# Mutating a minibinder against a LexA family protein

The target is a LexA family protein from Microbulbifer.

Target sequence: MSASVRLFRRRADPGIAPDSIHRWIIQRPHSTYLVRAEGRSMQGLGIHHGSLLVVDRGADLRDKDIVIAGCSDGFLVKQYREAPQRLVSAHPEYPDIVLSRAPEFDLDGVVIASLTKYRSPT

Starting binder: EPEYYRLPFKLGDEEFSIVTPSKENARLAFTLALLEYPTDDKEEVKKAGEELKKQFKENGFDVDDFDLDEFLDYMFNN

Backbone model:
């Protein structure tokens, strides 16, 4: 199946996240949230459909980081690249999004961990 | 120097991996693993957590000071 960019659904918003869970997961609980990945565009980086992603909105952005990018249609998982600043998928069918030419996109946070379950009940 | 560390692990019949840019995220990774293995049997989760601490330690992820009893109280009483 070809990889595609898909709308992520947030599992938790930092303003709505259960306060008690912050103690167990997060050094920066006010800037970190969980989402589920939908689609397969980032499989080459270990992010599969259904992977649980931990996103830190306060992390320093670095070349090759996996990021959550927001737009009017929702959120996307992309790789951030510098020179020029752009959002790249792991799938060649999807063009890079050069950020200077795409003001509708905003970087929401850096994916600092993902959990993938490989063996699911059928 | 790797961009990401990958830690495969098992809980029961299920296989998982955690991917993270830093082993300093050990507490985070450990908590995520336990949250993805919920049962209605508190003792089963406790045993899984103890085994998971061993798997994490073997791979350089330090969670020795994670308080499993406190986490389980959170998990099963909230």
């Amino acid at each position: 199946m070809s990889a595609s960019v898909r709308l992520f659904r947030r599992r938790a918003d930092p303003g709505i996240a259960p306060d008690s869970i912050h103690r167990w997961i997060i050094q920066r609980p006010h800037s970190t949230y969980l989402v589920r990945a939908e689609g397969r565009s980032m499989q080459g980086l270990g992010i599969h459909h259904g992977s649980l992603l931990v996103v830190d909105r306060g992390a320093d952005l670095r070349d090759k980081d996996i990021v959550i990018a927001g737009c009017s249609d929702g959120f996307l998982v992309k790789q951030y690249r510098e020179a020029p600043q752009r959002l790249v998928s792991a799938h060649p069918e999807y063009p890079d999004i050069v950020l200077s030419r795409a003001p509708e996109f905003d970087l929401d946070g850096v994916v600092i961990a993902s959990l993938t379950k490989y063996r699911s009940p059928t | 120097e790797p961009e990401y560390y990958r830690l495969p692990f098992k809980l029961g019949d299920e296989e998982f991996s955690i991917v993270t840019p830093s082993k300093e995220n050990a507490r985070l990774a450990f908590t995520l693993a336990l949250l993805e293995y919920p049962t209605d049997d508190k003792e089963e989760v406790k045993k899984a957590g103890e085994e998971l601490k061993k798997q994490f330690k073997e791979n350089g992820f330090d969670v020795d000071d994670f308080d499993l009893d406190e986490f389980l109280d959170y998990m099963f009483n909230n």

All structures and effects on binding described here come from computation, not from experiment.

## 1. V19->L

Does binding get worse or better with the binder mutation V19->L?

Better, the prediction says. Position 19, in the binder's second strand, keeps its backbone hydrogen bond to target S114, and the longer leucine also reaches target G46. That packing seems to outweigh the loss of contacts elsewhere with target Y118 and L52. This variant becomes the parent, the best design so far, on which further mutations are made and judged.

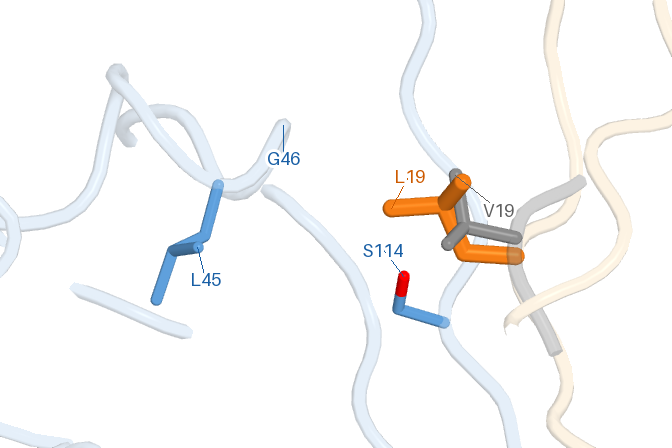
V19->L beside target L45, G46 and S114, with the old side chain gray, the new one orange and target residues blue. Each close-up shows one of several predicted models, with close polar atoms joined by dashes; the text goes by what most predictions agree on, which may be fewer bonds.

## 2. R6->A

Does R6->A make this a weaker binder?

No, predicted binding is about the same. R6, in the binder's first strand, only grazes target Y118, so there is apparently little to lose when alanine leaves it without a steady contact. The parent keeps R6.

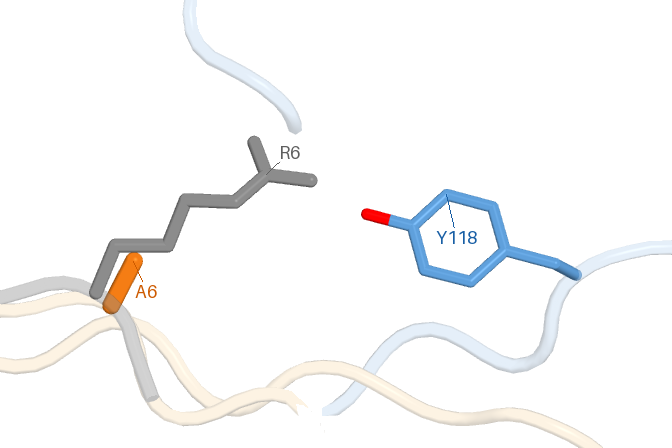
R6->A beside target Y118.

## 3. I18->A

Does I18->A do anything to binding at all?

Yes, it is predicted to weaken it. I18, in the binder's second strand, rests against target L115, whereas alanine only brushes that residue and S114. Losing this hydrophobic packing is the likely cause, although a few contacts elsewhere also change. I18 stays.

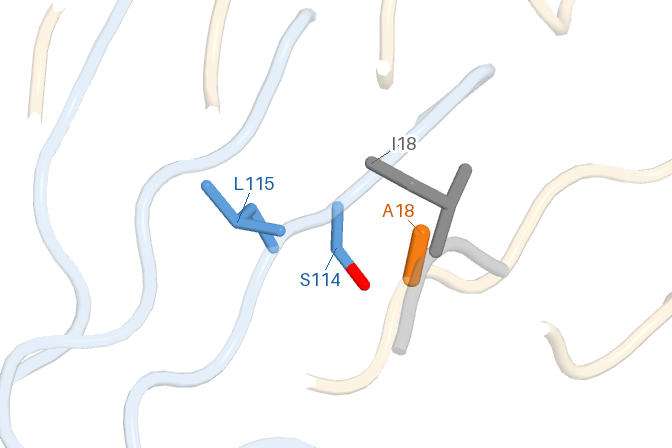
I18->A beside target S114 and L115.

## 4. F9->Q

Does F9->Q damage binding to the target?

It does; predicted binding suffers badly. F9, in the binder's first strand, also lies against target L115. With glutamine, the binder cannot be placed reliably on the target, which suggests that a polar amide is a poor substitute for the nonpolar ring. The parent is unchanged.

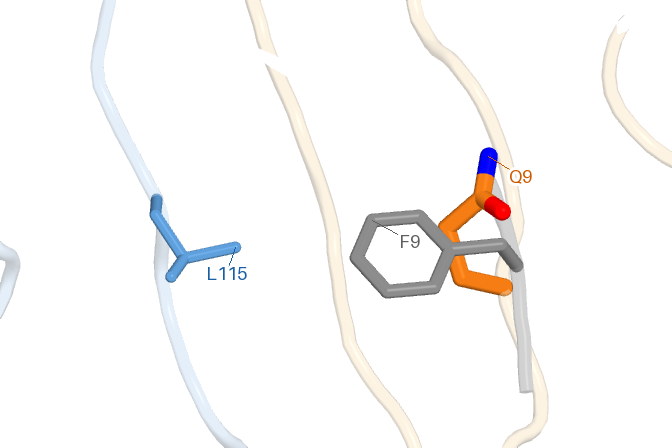
F9->Q beside target L115.

## 5. P8->F and L32->F

Is binding worse or better with P8->F and L32->F together?

Worse, by prediction. Binder position 8, in the first strand, goes from no steady contact to packing against target Y118. In the first helix, F32 keeps leucine's contacts with target L52 and V54 but trades L115 for L34. Contacts are gained elsewhere too, so they do not explain the decline, and neither mutation can be blamed alone. Both are dropped.

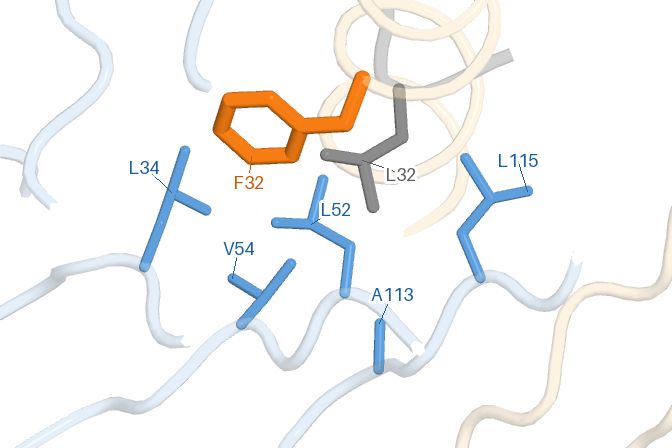
L32->F among target L34, L52, V54 and L115.

## 6. R6->M, E14->Y and T20->F

Do R6->M, E14->Y and T20->F make this a weaker binder?

Yes, far weaker in the prediction, with no dependable bound arrangement. In the parent's second strand, E14 forms a salt bridge with target K117, while T20 hydrogen-bonds to the backbone of target I112 and touches A113. Since binder R6 tolerates alanine, the two new aromatic rings are the likelier culprits, but neither is tested alone. None of the three is kept.

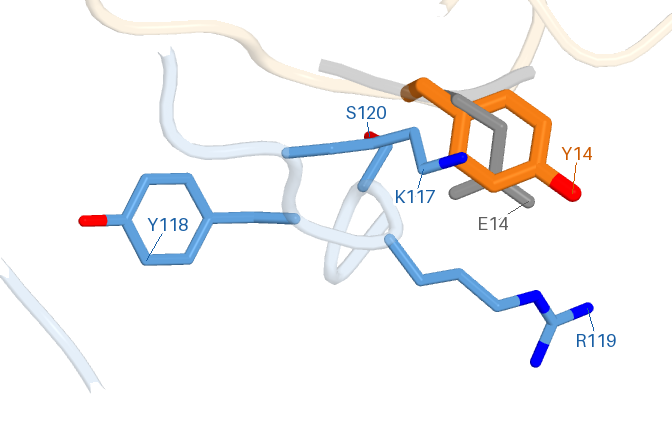
E14->Y beside target K117, Y118, R119 and S120.

## 7. R27->A

Does R27->A have any effect on binding?

Yes, it strengthens predicted binding. R27, in the binder's first helix, hydrogen-bonds to the backbone of target R23 and leans on W24; alanine only skims W24. Lost contacts do not explain a gain, but removing a positive charge near target R23 may relieve repulsion. This variant is the new parent.

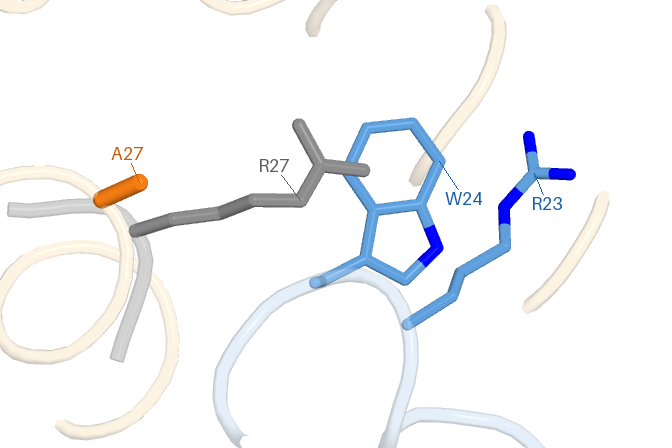
R27->A beside target R23 and W24.

## 8. L28->K

Would you expect L28->K to damage binding?

It does, and the computed loss is large. L28, in the binder's first helix, sits among target I25, V54 and I112. Lysine still reaches both isoleucines but loses V54, and probably pays heavily for bringing a charge into a hydrophobic patch. L28 stays.

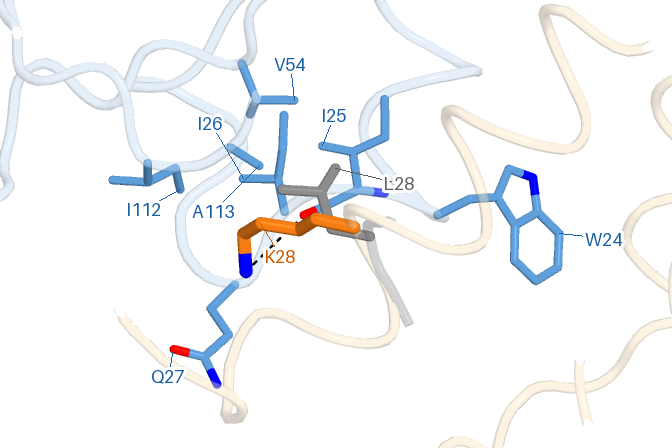
L28->K among target I25, V54, I112 and their neighbours.

## 9. D67->G

Does binding get worse or better with D67->G?

Most likely neither, according to the prediction. D67 lies in a binder loop with no lasting target contact, and glycine makes only a glancing one with target W24. The parent stands.

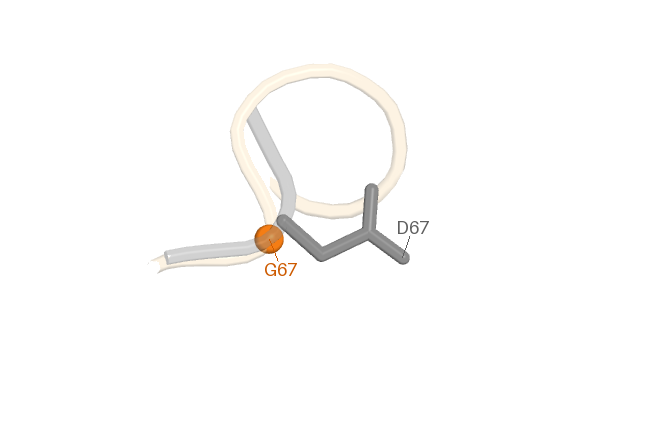
D67->G, with no target residue near enough to draw.

## 10. P21->A and E70->R

Do P21->A and E70->R weaken the binder?

Yes, weaker binding is predicted. In the loop after the binder's second strand, A21 replaces proline's packing against target I112 with a backbone hydrogen bond to it. In the third helix, R70 still touches target W24 but loses glutamate's salt bridge to target R23. Turning that attraction into repulsion is a plausible cause, though the mutations are not separated. Neither is retained.

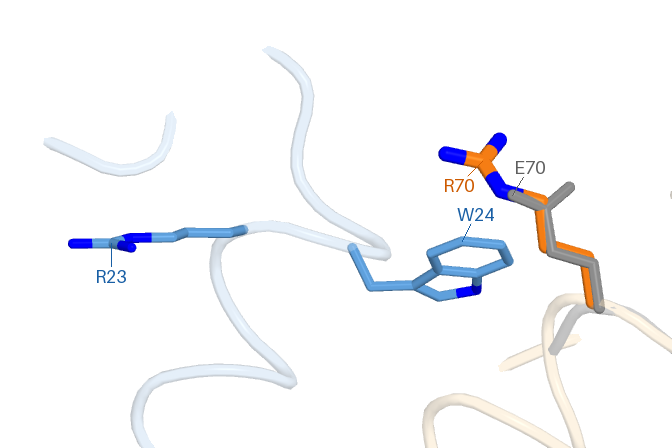
E70->R beside target R23 and W24.

## 11. L19->S

Does L19->S change binding at all?

Yes, it weakens modelled binding. The strand's backbone bond to target S114 survives, but binder Y4 loses a hydrogen bond to the backbone of target V111. Leucine shows no steady packing in this parent, so the local contacts explain little; small, polar serine may suit the nonpolar surroundings less well. L19 stays.

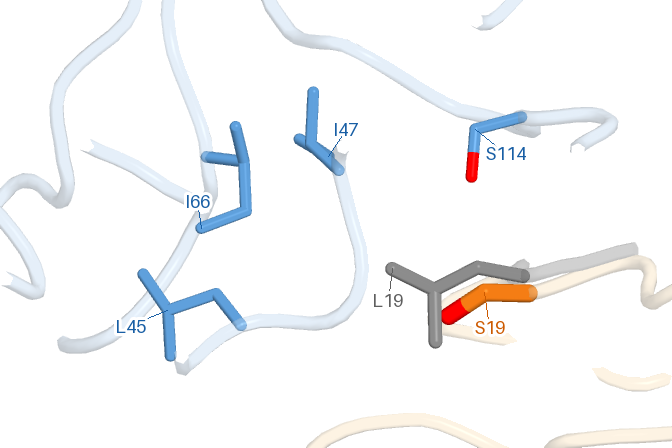
L19->S among target L45, I47, I66 and S114.

## 12. E36->I

Does E36->I harm binding to the target?

It does; computed binding suffers. Both side chains reach target L115 from the binder's first helix, so the contacts give no clear reason. In the starting design the glutamate forms a salt bridge with target R36, which hints that its charge still helps. The parent keeps E36.

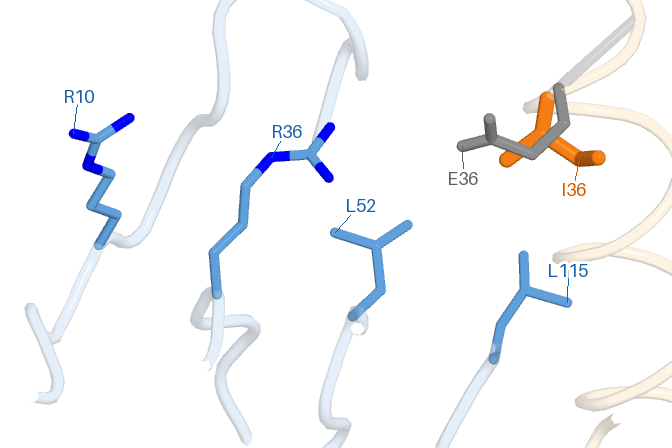
E36->I among target R10, R36, L52 and L115.

## 13. F66->Y

Is binding worse or better with F66->Y?

Neither, as far as the prediction can tell. F66, in a binder loop, lies against target W24, while tyrosine holds no steady contact. This aromatic pairing therefore appears dispensable. The parent is unchanged.

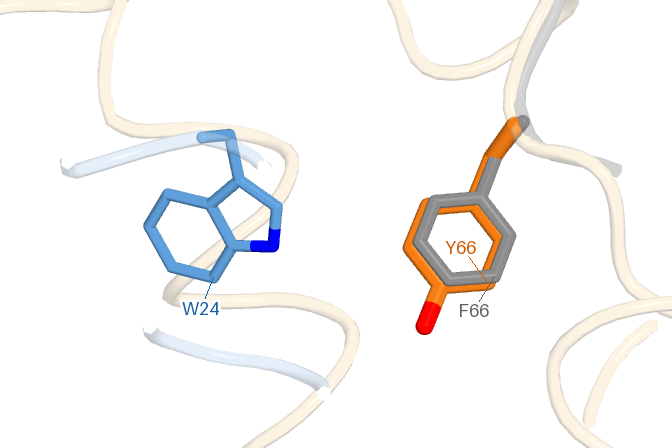
F66->Y beside target W24.

## 14. L32->Y and D67->L

Do L32->Y and D67->L make this a weaker binder?

Yes, it is predicted to be much weaker, and no trustworthy complex emerges. In the parent, L32 touches target V54, while D67 has no steady partner. Both variants with a ring at position 32 fare poorly, suggesting limited room there, but each carries a second mutation. This pair is discarded.

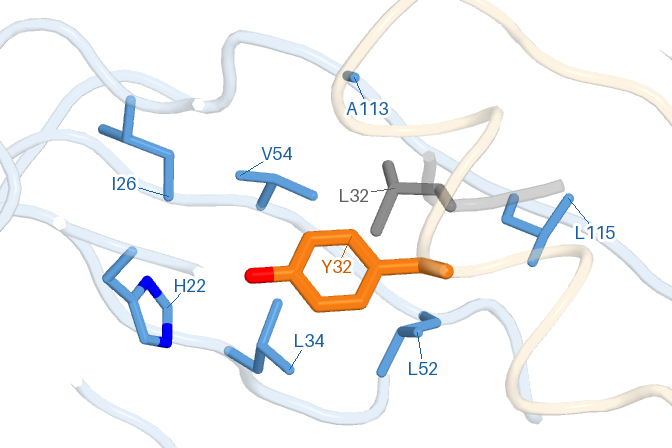
L32->Y among target L34, L52, V54 and their neighbours.

## 15. L19->M, P21->K and L35->E

Do L19->M, P21->K and L35->E do anything to binding?

Yes, together they strengthen it in the model. Binder M19 keeps the backbone bond to target S114 and adds contact with G46. K21 exchanges proline's packing against target I112 for a salt bridge with target D65. In the first helix, E35 gives up leucine's contacts with target I16 and I21 for salt bridges with target R9 and R11.

The binder also shifts: its K23 and E24 meet target W24, while its I18 and L28 leave target L115 and I112, respectively. The new charge pairs may drive the gain, but no mutation can be credited alone. All three pass into the new parent.

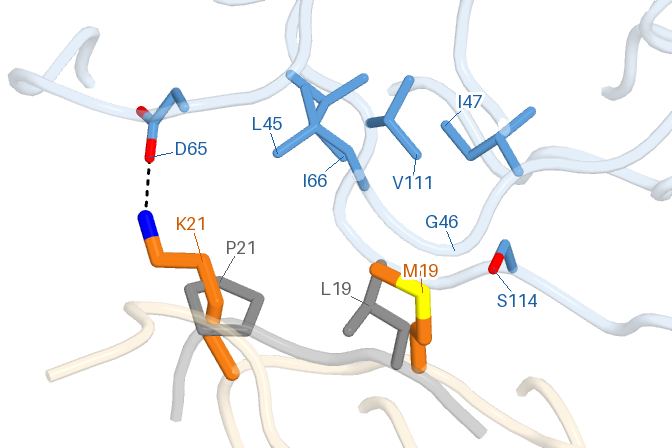
L19->M and P21->K near target G46, I47, D65, I66 and S114.

## 16. A29->L and Y74->D

Do A29->L and Y74->D damage binding?

They don't; predicted binding improves. In the binder's first helix, A29 hardly reaches target A113, S114 and L115, whereas leucine settles against A113. In the third helix, D74 loses tyrosine's hydrogen bond to the backbone of target P14 and its packing against A17, P18 and I21.

Elsewhere, binder R6 gains a bond to target L45, and binder E36 engages target L115 and K117, while binder E14 and M19 lose target K117 and G46, respectively. Filling space beside A113 may help, but the two mutations' effects cannot be separated. This variant becomes the parent.

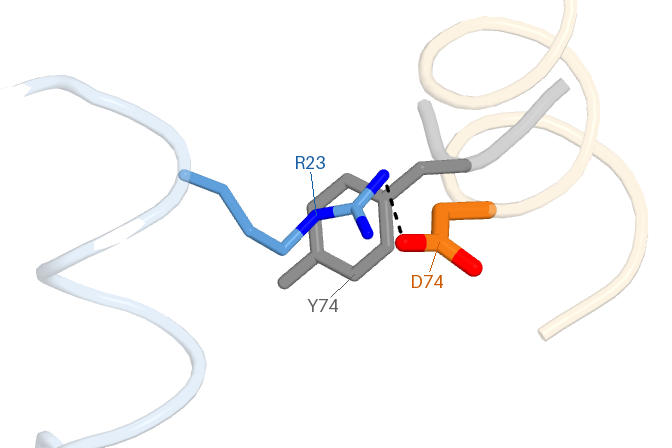
Y74->D near target R23, with the old binder laid onto the new pose.

## 17. P8->T and E15->L

Does binding get worse or better with P8->T and E15->L?

Most likely neither; the prediction hardly moves. Binder position 8 has no steady contact either way. In the second strand, L15 keeps glutamate's packing and backbone hydrogen bond with target Y118, neither of which seems to need a charge. The parent stands.

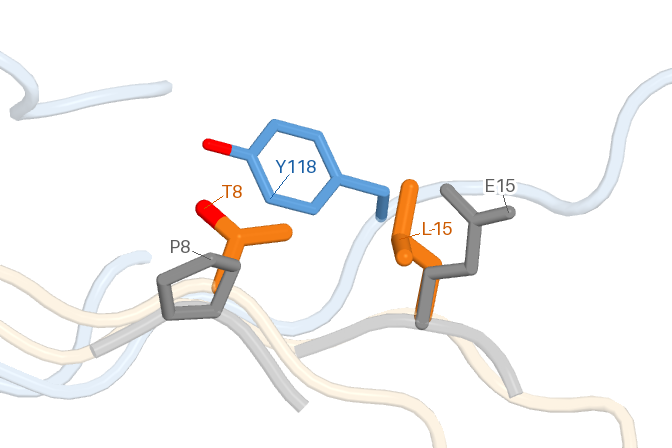
E15->L and P8->T beside target Y118.

## The resulting design

Variant 16 is the best overall, with a confidently modelled interface and far better predicted binding than the start. It carries V19->M, P21->K, R27->A, A29->L, L35->E and Y74->D.

Final binder: EPEYYRLPFKLGDEEFSIMTKSKENAALLFTLALEEYPTDDKEEVKKAGEELKKQFKENGFDVDDFDLDEFLDDMFNN

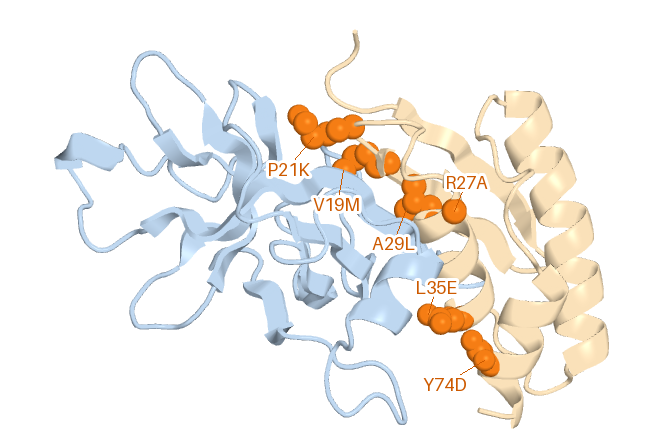
The whole final complex, with the target pale blue, the binder pale orange and side chains that differ from the start as orange spheres.

## What this target wants from a binder

The predictions favor a strand that pairs backbone to backbone with the target, binder positions 15, 17, 19 and 21 meeting target Y118, T116, S114 and I112. Around it they favor nonpolar binder side chains: F9 against target L115, L28 against target V54, and leucine or methionine at 19, the latter ending up against target I47 and I66. Isoleucine beats alanine at 18 in the pose where it touches target L115.

Complementary charges also appear useful, with binder E3, K21 and E36 facing target K64, D65 and R36, though only E36 is tested alone. Binder K21, L29 and E35 are supported only as parts of combinations.

The predictions argue against polar or charged replacements at binder positions 9, 19 and 28, against arginine near target R23 and, more tentatively, against aromatic rings at binder position 32.